The starting design was a 94-residue minibinder, modelled with one face of its β-sheet against a STAS/SEC14 domain-containing protein from Cytophagales. Nothing was measured in the lab: all structures and outcomes were computed predictions.

Target sequence: MAQLLFQAATIEIQFDPLNDWLYVNWLGNQTEESVRAGATKILEYVQQERTRKVLNDNSYVTGMWGGAAEWIGQELMPALSAAGLEYAAWVYSPDIYSRLSTDSSLQHVTGGVIVLPFDDVATAGSWLRQM

Starting sequence: MESLVLNLKGNKVFFIFNYYKFGNIIIVVIFILVKEKAFRIRAESDDPNEVIKQVSEAYDKLKKLDPDLAEILEELKKLSIEMVKERVREDEAQ

Here is the predicted structure of the unmutated complex.
């Protein structure tokens, strides 16, 4: 049974006790500001729950949030790695601008967390369980 | 997006290939995970031959940086180039 940890207009964060990961569901239109705020909450709960794995679901994301891509790769991801995160599965939005923002974010990632993108939650979960 | 799980030289390889087209601009983005090492490749041009060149050169650099994976990266390079060519042919047929 998933446990709701945080809920806001643009993001929900749940702990999945069966798979031992954080499930992050981003909701609707995102801006650079909402991405930074949501990502800061993800970091907080990775630290609190001591989780090694995150399923980052962008299925319902819209908007042009690509302005945050460099910060995500160069600042957020190293901070997550330092907090103990090892693997992240990133589920793409069907929105093309969001997909390109995801690709740009991942191009900036250096070491630490191993991140792969996916088109659906089922495939992302299957990979993440193998890690 | 194409997502493959391959067995190359006894290693499990996760391979993800994205091909985007915006007017005449082609963007190719590739993600690879093998032996706990992640590699990312991006190519962008309005010329399909330049996209192929960028992909090829990116793989060649990765092979130099990680010689232990050179054979695997060479196989993925060949696969990646074939996939770009197939997607380009599909675009030109429309």
């Amino acid at each position: 049974m998933a446990q709701l940890l945080f809920q806001a207009a643009t993001i929900e964060i749940q702990f999945d006790p069966l798979n031992d990961w954080l499930y992050v569901n981003w909701l609707g239109n995102q801006t650079e500001e909402s991405v930074r705020a949501g990502a800061t909450k993800i970091l907080e709960y990775v630290q609190q729950e001591r989780t090694r794995k995150v399923l980052n679901d962008n299925s319902y994301v819209t908007g042009m949030w690509g302005g945050a891509a460099e910060w995500i790769g160069q600042e957020l991801m190293p901070a997550l790695s330092a907090a103990g995160l090892e693997y992240a599965a990133w589920v793409y939005s069907p929105d093309i601008y969001s997909r390109l923002s995801t690709d740009s974010s991942l191009q900036h990632v250096t070491g630490g967390v191993i991140v792969l993108p996916f088109d659906d939650v089922a495939t992302a979960g299957s990979w993440l369980r193998q890690m | 997006m194409e997502s493959l799980v391959l067995n190359l030289k006894g290693n499990k390889v996760f391979f993800i290939f994205n091909y985007y087209k915006f007017g005449n601009i082609i963007i190719v983005v590739i993600f690879i995970l093998v032996k706990e090492k992640a590699f990312r490749i991006r190519a962008e041009s309005d010329d399909p031959n330049e996209v192929i060149k960028q992909v090829s050169e990116a793989y060649d650099k990765l092979k130099k940086l990680d010689p232990d994976l050179a054979e695997i990266l060479e196989e993925l390079k060949k696969l990646s180039i074939e996939m770009v060519k197939e997607r380009v042919r599909e675009d030109e047929a429309q």

The binder's Phe14, Ile16, Phe31 and Leu33 covered a hydrophobic patch formed by target Leu106, Ile114, Leu116, Pro117, Trp127 and Met131. Beside it, binder Asn18 hydrogen-bonded to target Tyr92 and Arg99, and binder Tyr20 to target Asp103. This design served as the first running best.

The first variant changed arginine 40 to glutamate and arginine 42 to leucine, on the binder's fourth strand. Both arginines had rested against target Gln107, and Arg40 had hydrogen-bonded to the backbone of target Leu106 and Val109. With these edits, predicted binding weakened sharply. No reliable pose emerged. Glutamate cannot donate those hydrogen bonds, but either edit could have been responsible.

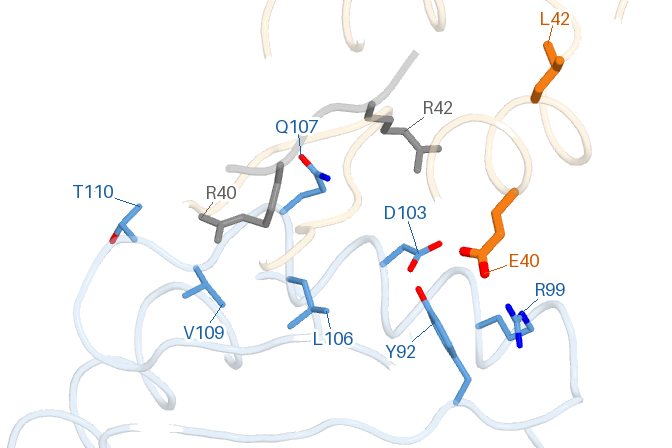
Arginine 40 to glutamate and arginine 42 to leucine, overlaid on the earlier pose near target Leu106, Gln107 and Val109, with old side chains gray, new ones orange and target residues blue. The close-ups each come from a single predicted structure, whose polar contacts are dashed; the text counts only contacts that most of the models share.

Phenylalanine 14 to valine and leucine 33 to isoleucine altered the second and third strands, where both residues had touched target Leu116 and Trp127. Applied to the running best, the pair strongly disfavored modelled binding. The binder could not be placed with confidence, perhaps because these β-branched side chains did not reach far enough across the patch.

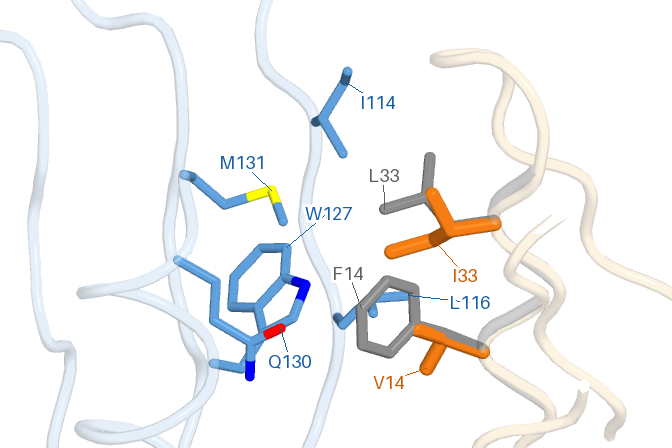
Phenylalanine 14 to valine and leucine 33 to isoleucine, overlaid on the earlier pose near target Ile114, Leu116 and Trp127.

Serine 3 to leucine replaced a first-strand residue that had made no lasting target contact. Its predicted binding was judged far better, and it became the running best. Leu3 lay against target Phe118, and binder Phe31 picked up target Asp103. Covering the aromatic ring with a nonpolar side chain probably supplied the gain.

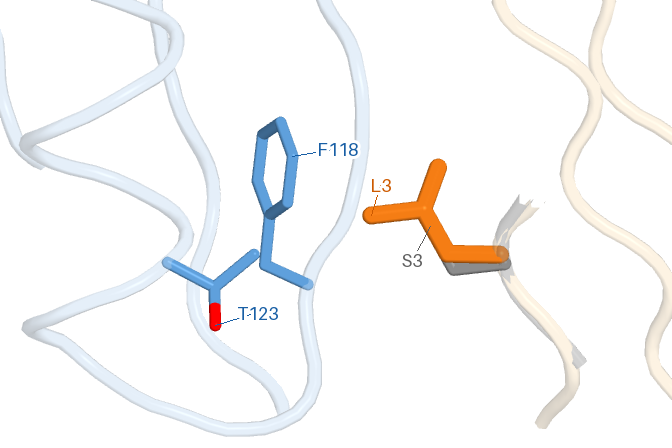
Serine 3 to leucine, with target Phe118 and Thr123.

Phenylalanine 14 to tryptophan came with glutamate 36 to lysine. Phe14 had contacted target Leu116, Trp127 and Met131, while Glu36, in a loop, had hydrogen-bonded to target Tyr87. The expected effect on affinity was beneficial, and both edits were carried forward. Trp14 kept the same partners, while Lys36 only grazed target Tyr87 and Ile114. The larger ring may have covered the patch more fully, though its share was not isolated.

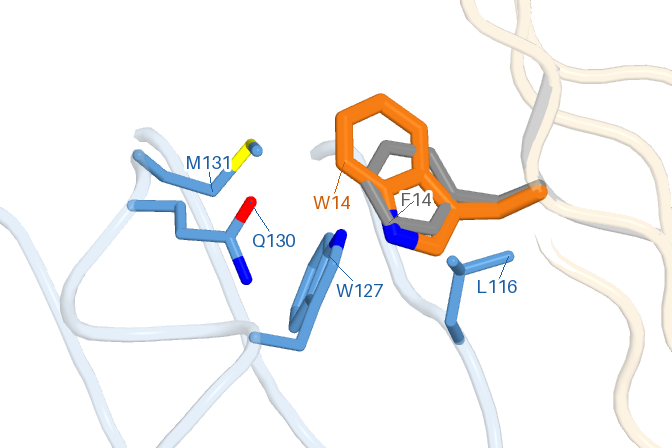
Phenylalanine 14 to tryptophan, with target Leu116, Trp127 and Met131.

Isoleucine 16 to phenylalanine changed a second-strand residue seated on target Leu116 and Pro117. With this edit, computed binding fell steeply. Phe16 also reached target Phe118, but binder Trp14 lost target Leu116, suggesting that the ring crowded its neighbor.

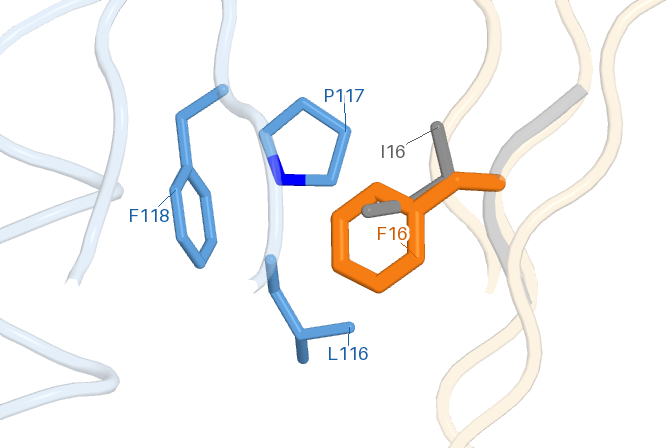
Isoleucine 16 to phenylalanine, with target Leu116, Pro117 and Phe118.

The next variant combined tyrosine 20 to tryptophan with arginine 40 to tryptophan. Tyr20 had lain along the target helix at Ile96, Arg99, Leu100 and Asp103, and Arg40 against target Leu106, Gln107 and Val109. Applied to the running best, the edits heavily disfavored predicted binding. Trp20 retained only target Ile96, Trp40 only target Gln107, and binder Asn18 lost its bond to target Tyr92. The bulky rings may have kept the sheet from settling against the helix.

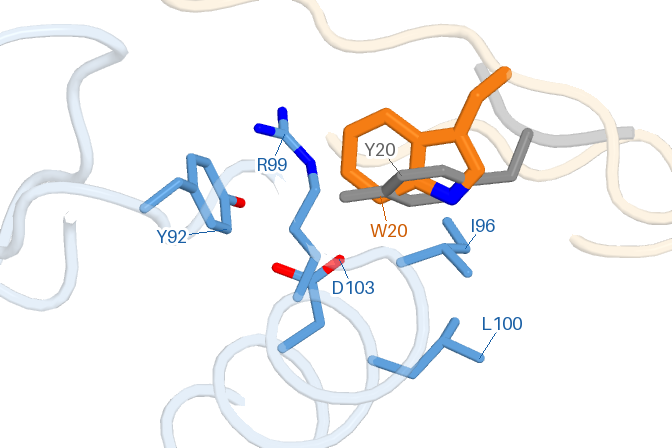
Tyrosine 20 to tryptophan, with target Ile96, Arg99, Leu100 and Asp103.

Lysine 36 to valine altered the loop residue that had brushed target Tyr87 and Ile114. Its modelled binding was judged equivalent, and lysine stayed. Val36 only skimmed target Ile114, consistent with a peripheral position.

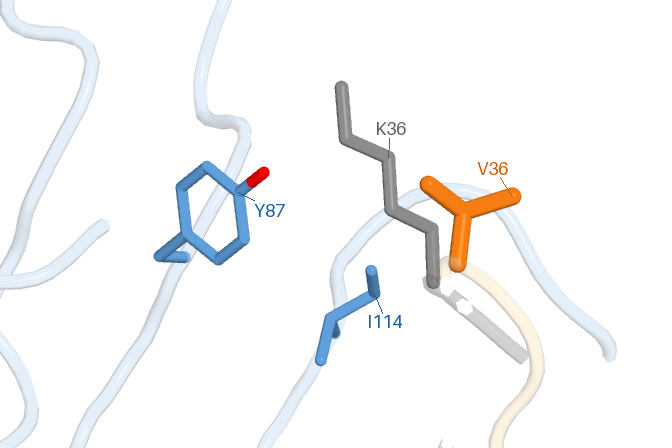
Lysine 36 to valine, with target Tyr87 and Ile114.

Phenylalanine 22 to leucine was paired with valine 29 to leucine. Phe22, on the second strand, had lacked a steady partner, while Val29, on the third, had touched target Asp103. No real effect on affinity was expected, and neither edit was kept. Leu22 grazed target Leu100, Leu29 stayed on target Asp103, and binder Tyr20 gained a hydrogen bond to target Arg99, apparently to little net effect.

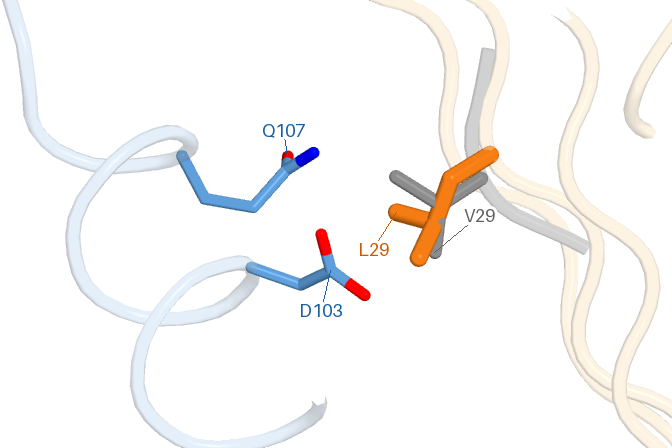
Valine 29 to leucine, with target Asp103 and Gln107.

Isoleucine 16 to aspartate and lysine 36 to phenylalanine changed, respectively, the contact with target Leu116 and Pro117 and the loop near target Tyr87. With these edits, predicted binding weakened greatly. No dependable pose was found. Burying a charge against nonpolar residues seemed the likelier cause, although the edits were not separated.

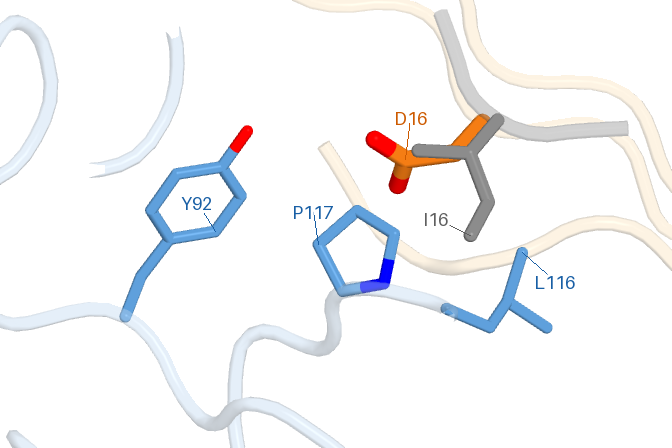
Isoleucine 16 to aspartate, with target Tyr92, Leu116 and Pro117.

Isoleucine 16 to leucine came with arginine 42 to methionine. Ile16 had sat on target Leu116 and Pro117, while Arg42 by then scarcely reached target Gln107. Applied to the running best, the pair strongly disfavored computed binding. The pose was uncertain. Position 16 may have been sensitive to branching, or Arg42 may have mattered more than its light contact suggested.

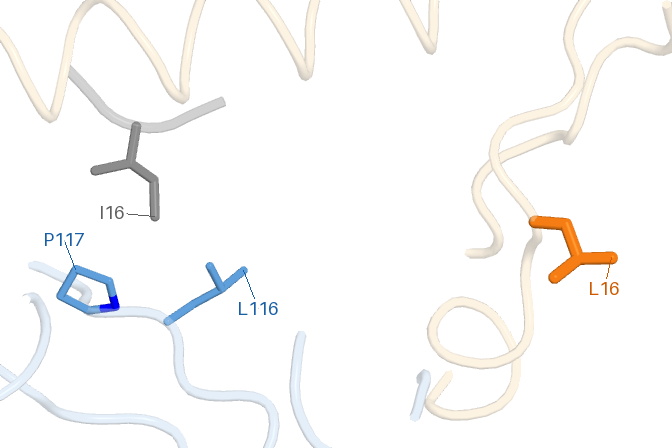
Isoleucine 16 to leucine, overlaid on the earlier pose near target Leu116 and Pro117.

Isoleucine 16 to valine and phenylalanine 31 to isoleucine changed two residues that had shared target Pro117. This variant's predicted binding was judged worse. Val16 kept its partners, but Ile31 did not reach target Asp103 and Leu106 as Phe31 had, and binder Leu33 lost target Leu116. The smaller side chains probably left the interface underfilled.

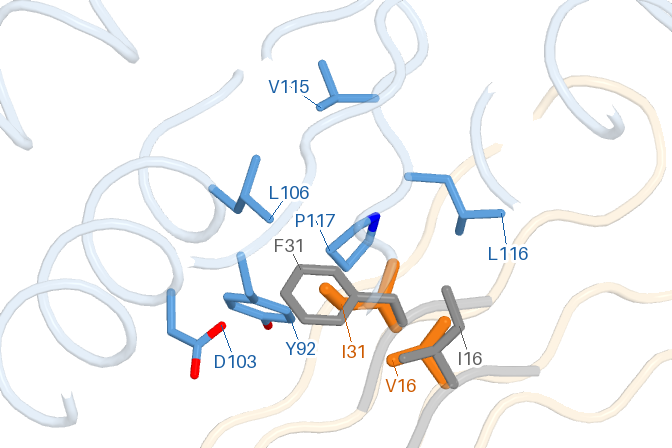
Phenylalanine 31 to isoleucine and isoleucine 16 to valine, with target Asp103, Leu106, Leu116 and Pro117.

Leucine 33 to isoleucine was combined with isoleucine 41 to leucine. Leu33 had contacted target Ile114, Leu116 and Trp127, while Ile41, on the fourth strand, had grazed target Gln107. The expected effect on affinity was severely detrimental. Leu41 remained marginal, Ile33 lost target Trp127, and binder Leu3 came off target Phe118. Both variants carrying Ile33 had fared badly, suggesting that leucine's shape mattered.

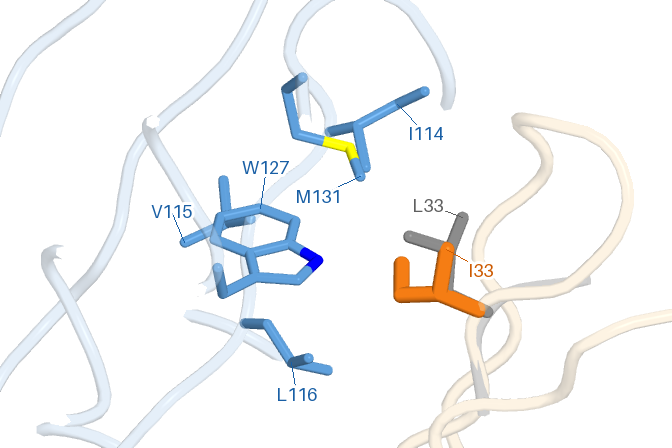
Leucine 33 to isoleucine, with target Ile114, Leu116 and Trp127.

Tyrosine 20 to glutamine and valine 29 to histidine replaced two residues that had met the target helix at Asp103. With these edits, modelled binding weakened. His29 held that contact, but Gln20 only brushed the helix, and binder Trp14 and Arg40 also lost contacts. Glutamine probably could not replace the broad surface of the tyrosine ring.

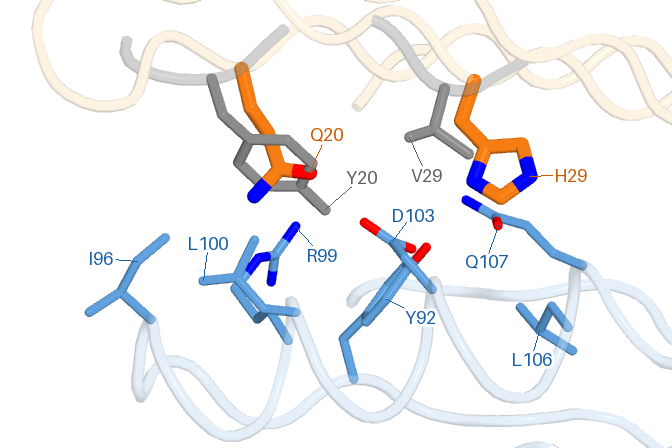
Tyrosine 20 to glutamine and valine 29 to histidine, with target Ile96, Arg99, Leu100 and Asp103.

Asparagine 18 to aspartate accompanied leucine 33 to arginine. Asn18 had bonded to target Tyr92 and Arg99, and Leu33 had sat in the hydrophobic patch. Applied to the running best, the edits greatly disfavored predicted binding. No trustworthy pose resulted. A charge in the patch was a plausible cause, though aspartate also lacks asparagine's hydrogen-bond donor.

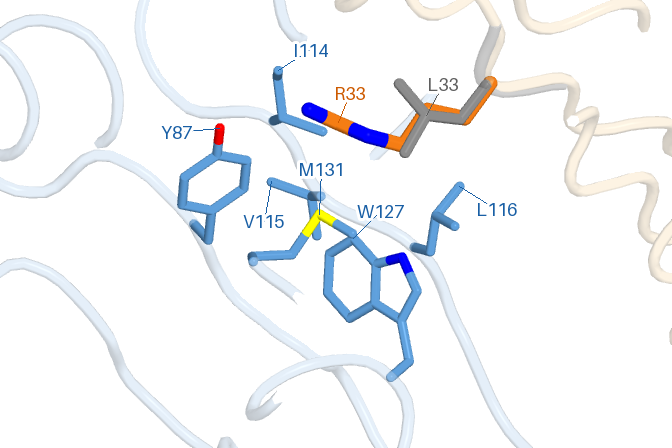
Leucine 33 to arginine, overlaid on the earlier pose near target Ile114, Leu116 and Trp127.

Phenylalanine 22 to leucine was next paired with arginine 40 to valine. Phe22 had made no steady contact, while Arg40 had bonded to the target backbone at Leu106 and Val109. Computed binding was judged better, and this variant became the running best. Val40 touched only target Gln107, so those hydrogen bonds appeared dispensable. Leu22 grazed target Ile96, Tyr97 and Leu100, while binder Ile27 settled on target Leu100 and binder Arg42 on target Gln107. The sheet may have fitted the helix more closely, but neither edit was tested alone.

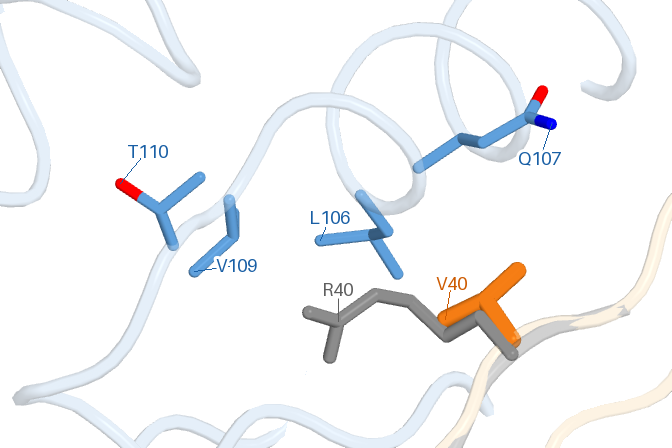
Arginine 40 to valine, with target Leu106, Gln107 and Val109.

Lysine 36 to glycine removed the side chain that had skimmed target Tyr87 and Ile114. No appreciable effect on affinity was expected, and lysine was retained. Gly36 just reached target Ile114, and binder Trp14 gained target Gln130. The loop side chain again seemed to contribute little.

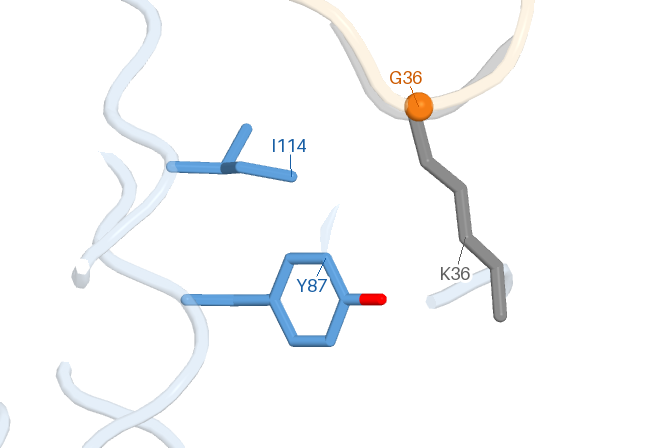
Lysine 36 to glycine, with target Tyr87 and Ile114.

The overall best design carried serine 3 to leucine, phenylalanine 14 to tryptophan, phenylalanine 22 to leucine, glutamate 36 to lysine and arginine 40 to valine. It was predicted to bind far better than the start, with a confidently modelled interface.

Final sequence: MELLVLNLKGNKVWFIFNYYKLGNIIIVVIFILVKKKAFVIRAESDDPNEVIKQVSEAYDKLKKLDPDLAEILEELKKLSIEMVKERVREDEAQ

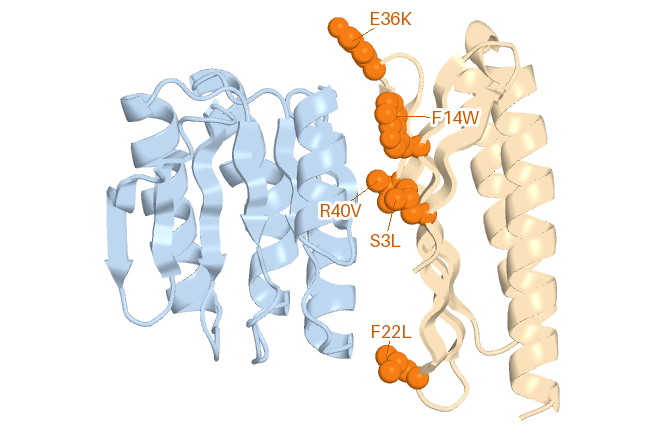
The final complex, with the target pale blue, the binder pale orange and the side chains that differ from the start as orange spheres.

Against this target, the predictions favored a closely fitted, largely nonpolar sheet face. Binder Leu3 on target Phe118 was the one gain traced to a single edit. The hydrophobic patch was best served by a large aromatic at binder position 14, isoleucine at 16, phenylalanine at 31 and leucine at 33. Along the target helix, the favored binder kept Asn18 and Tyr20 for hydrogen bonding, retained Arg42, and paired Leu22 with a compact Val40. Position 36 accepted lysine, valine or glycine. The predictions argued against extra bulk at 16 and, on the evidence of paired edits, against charge or altered branching at 16 and 33, smaller side chains at 14 and 31, and replacing Tyr20.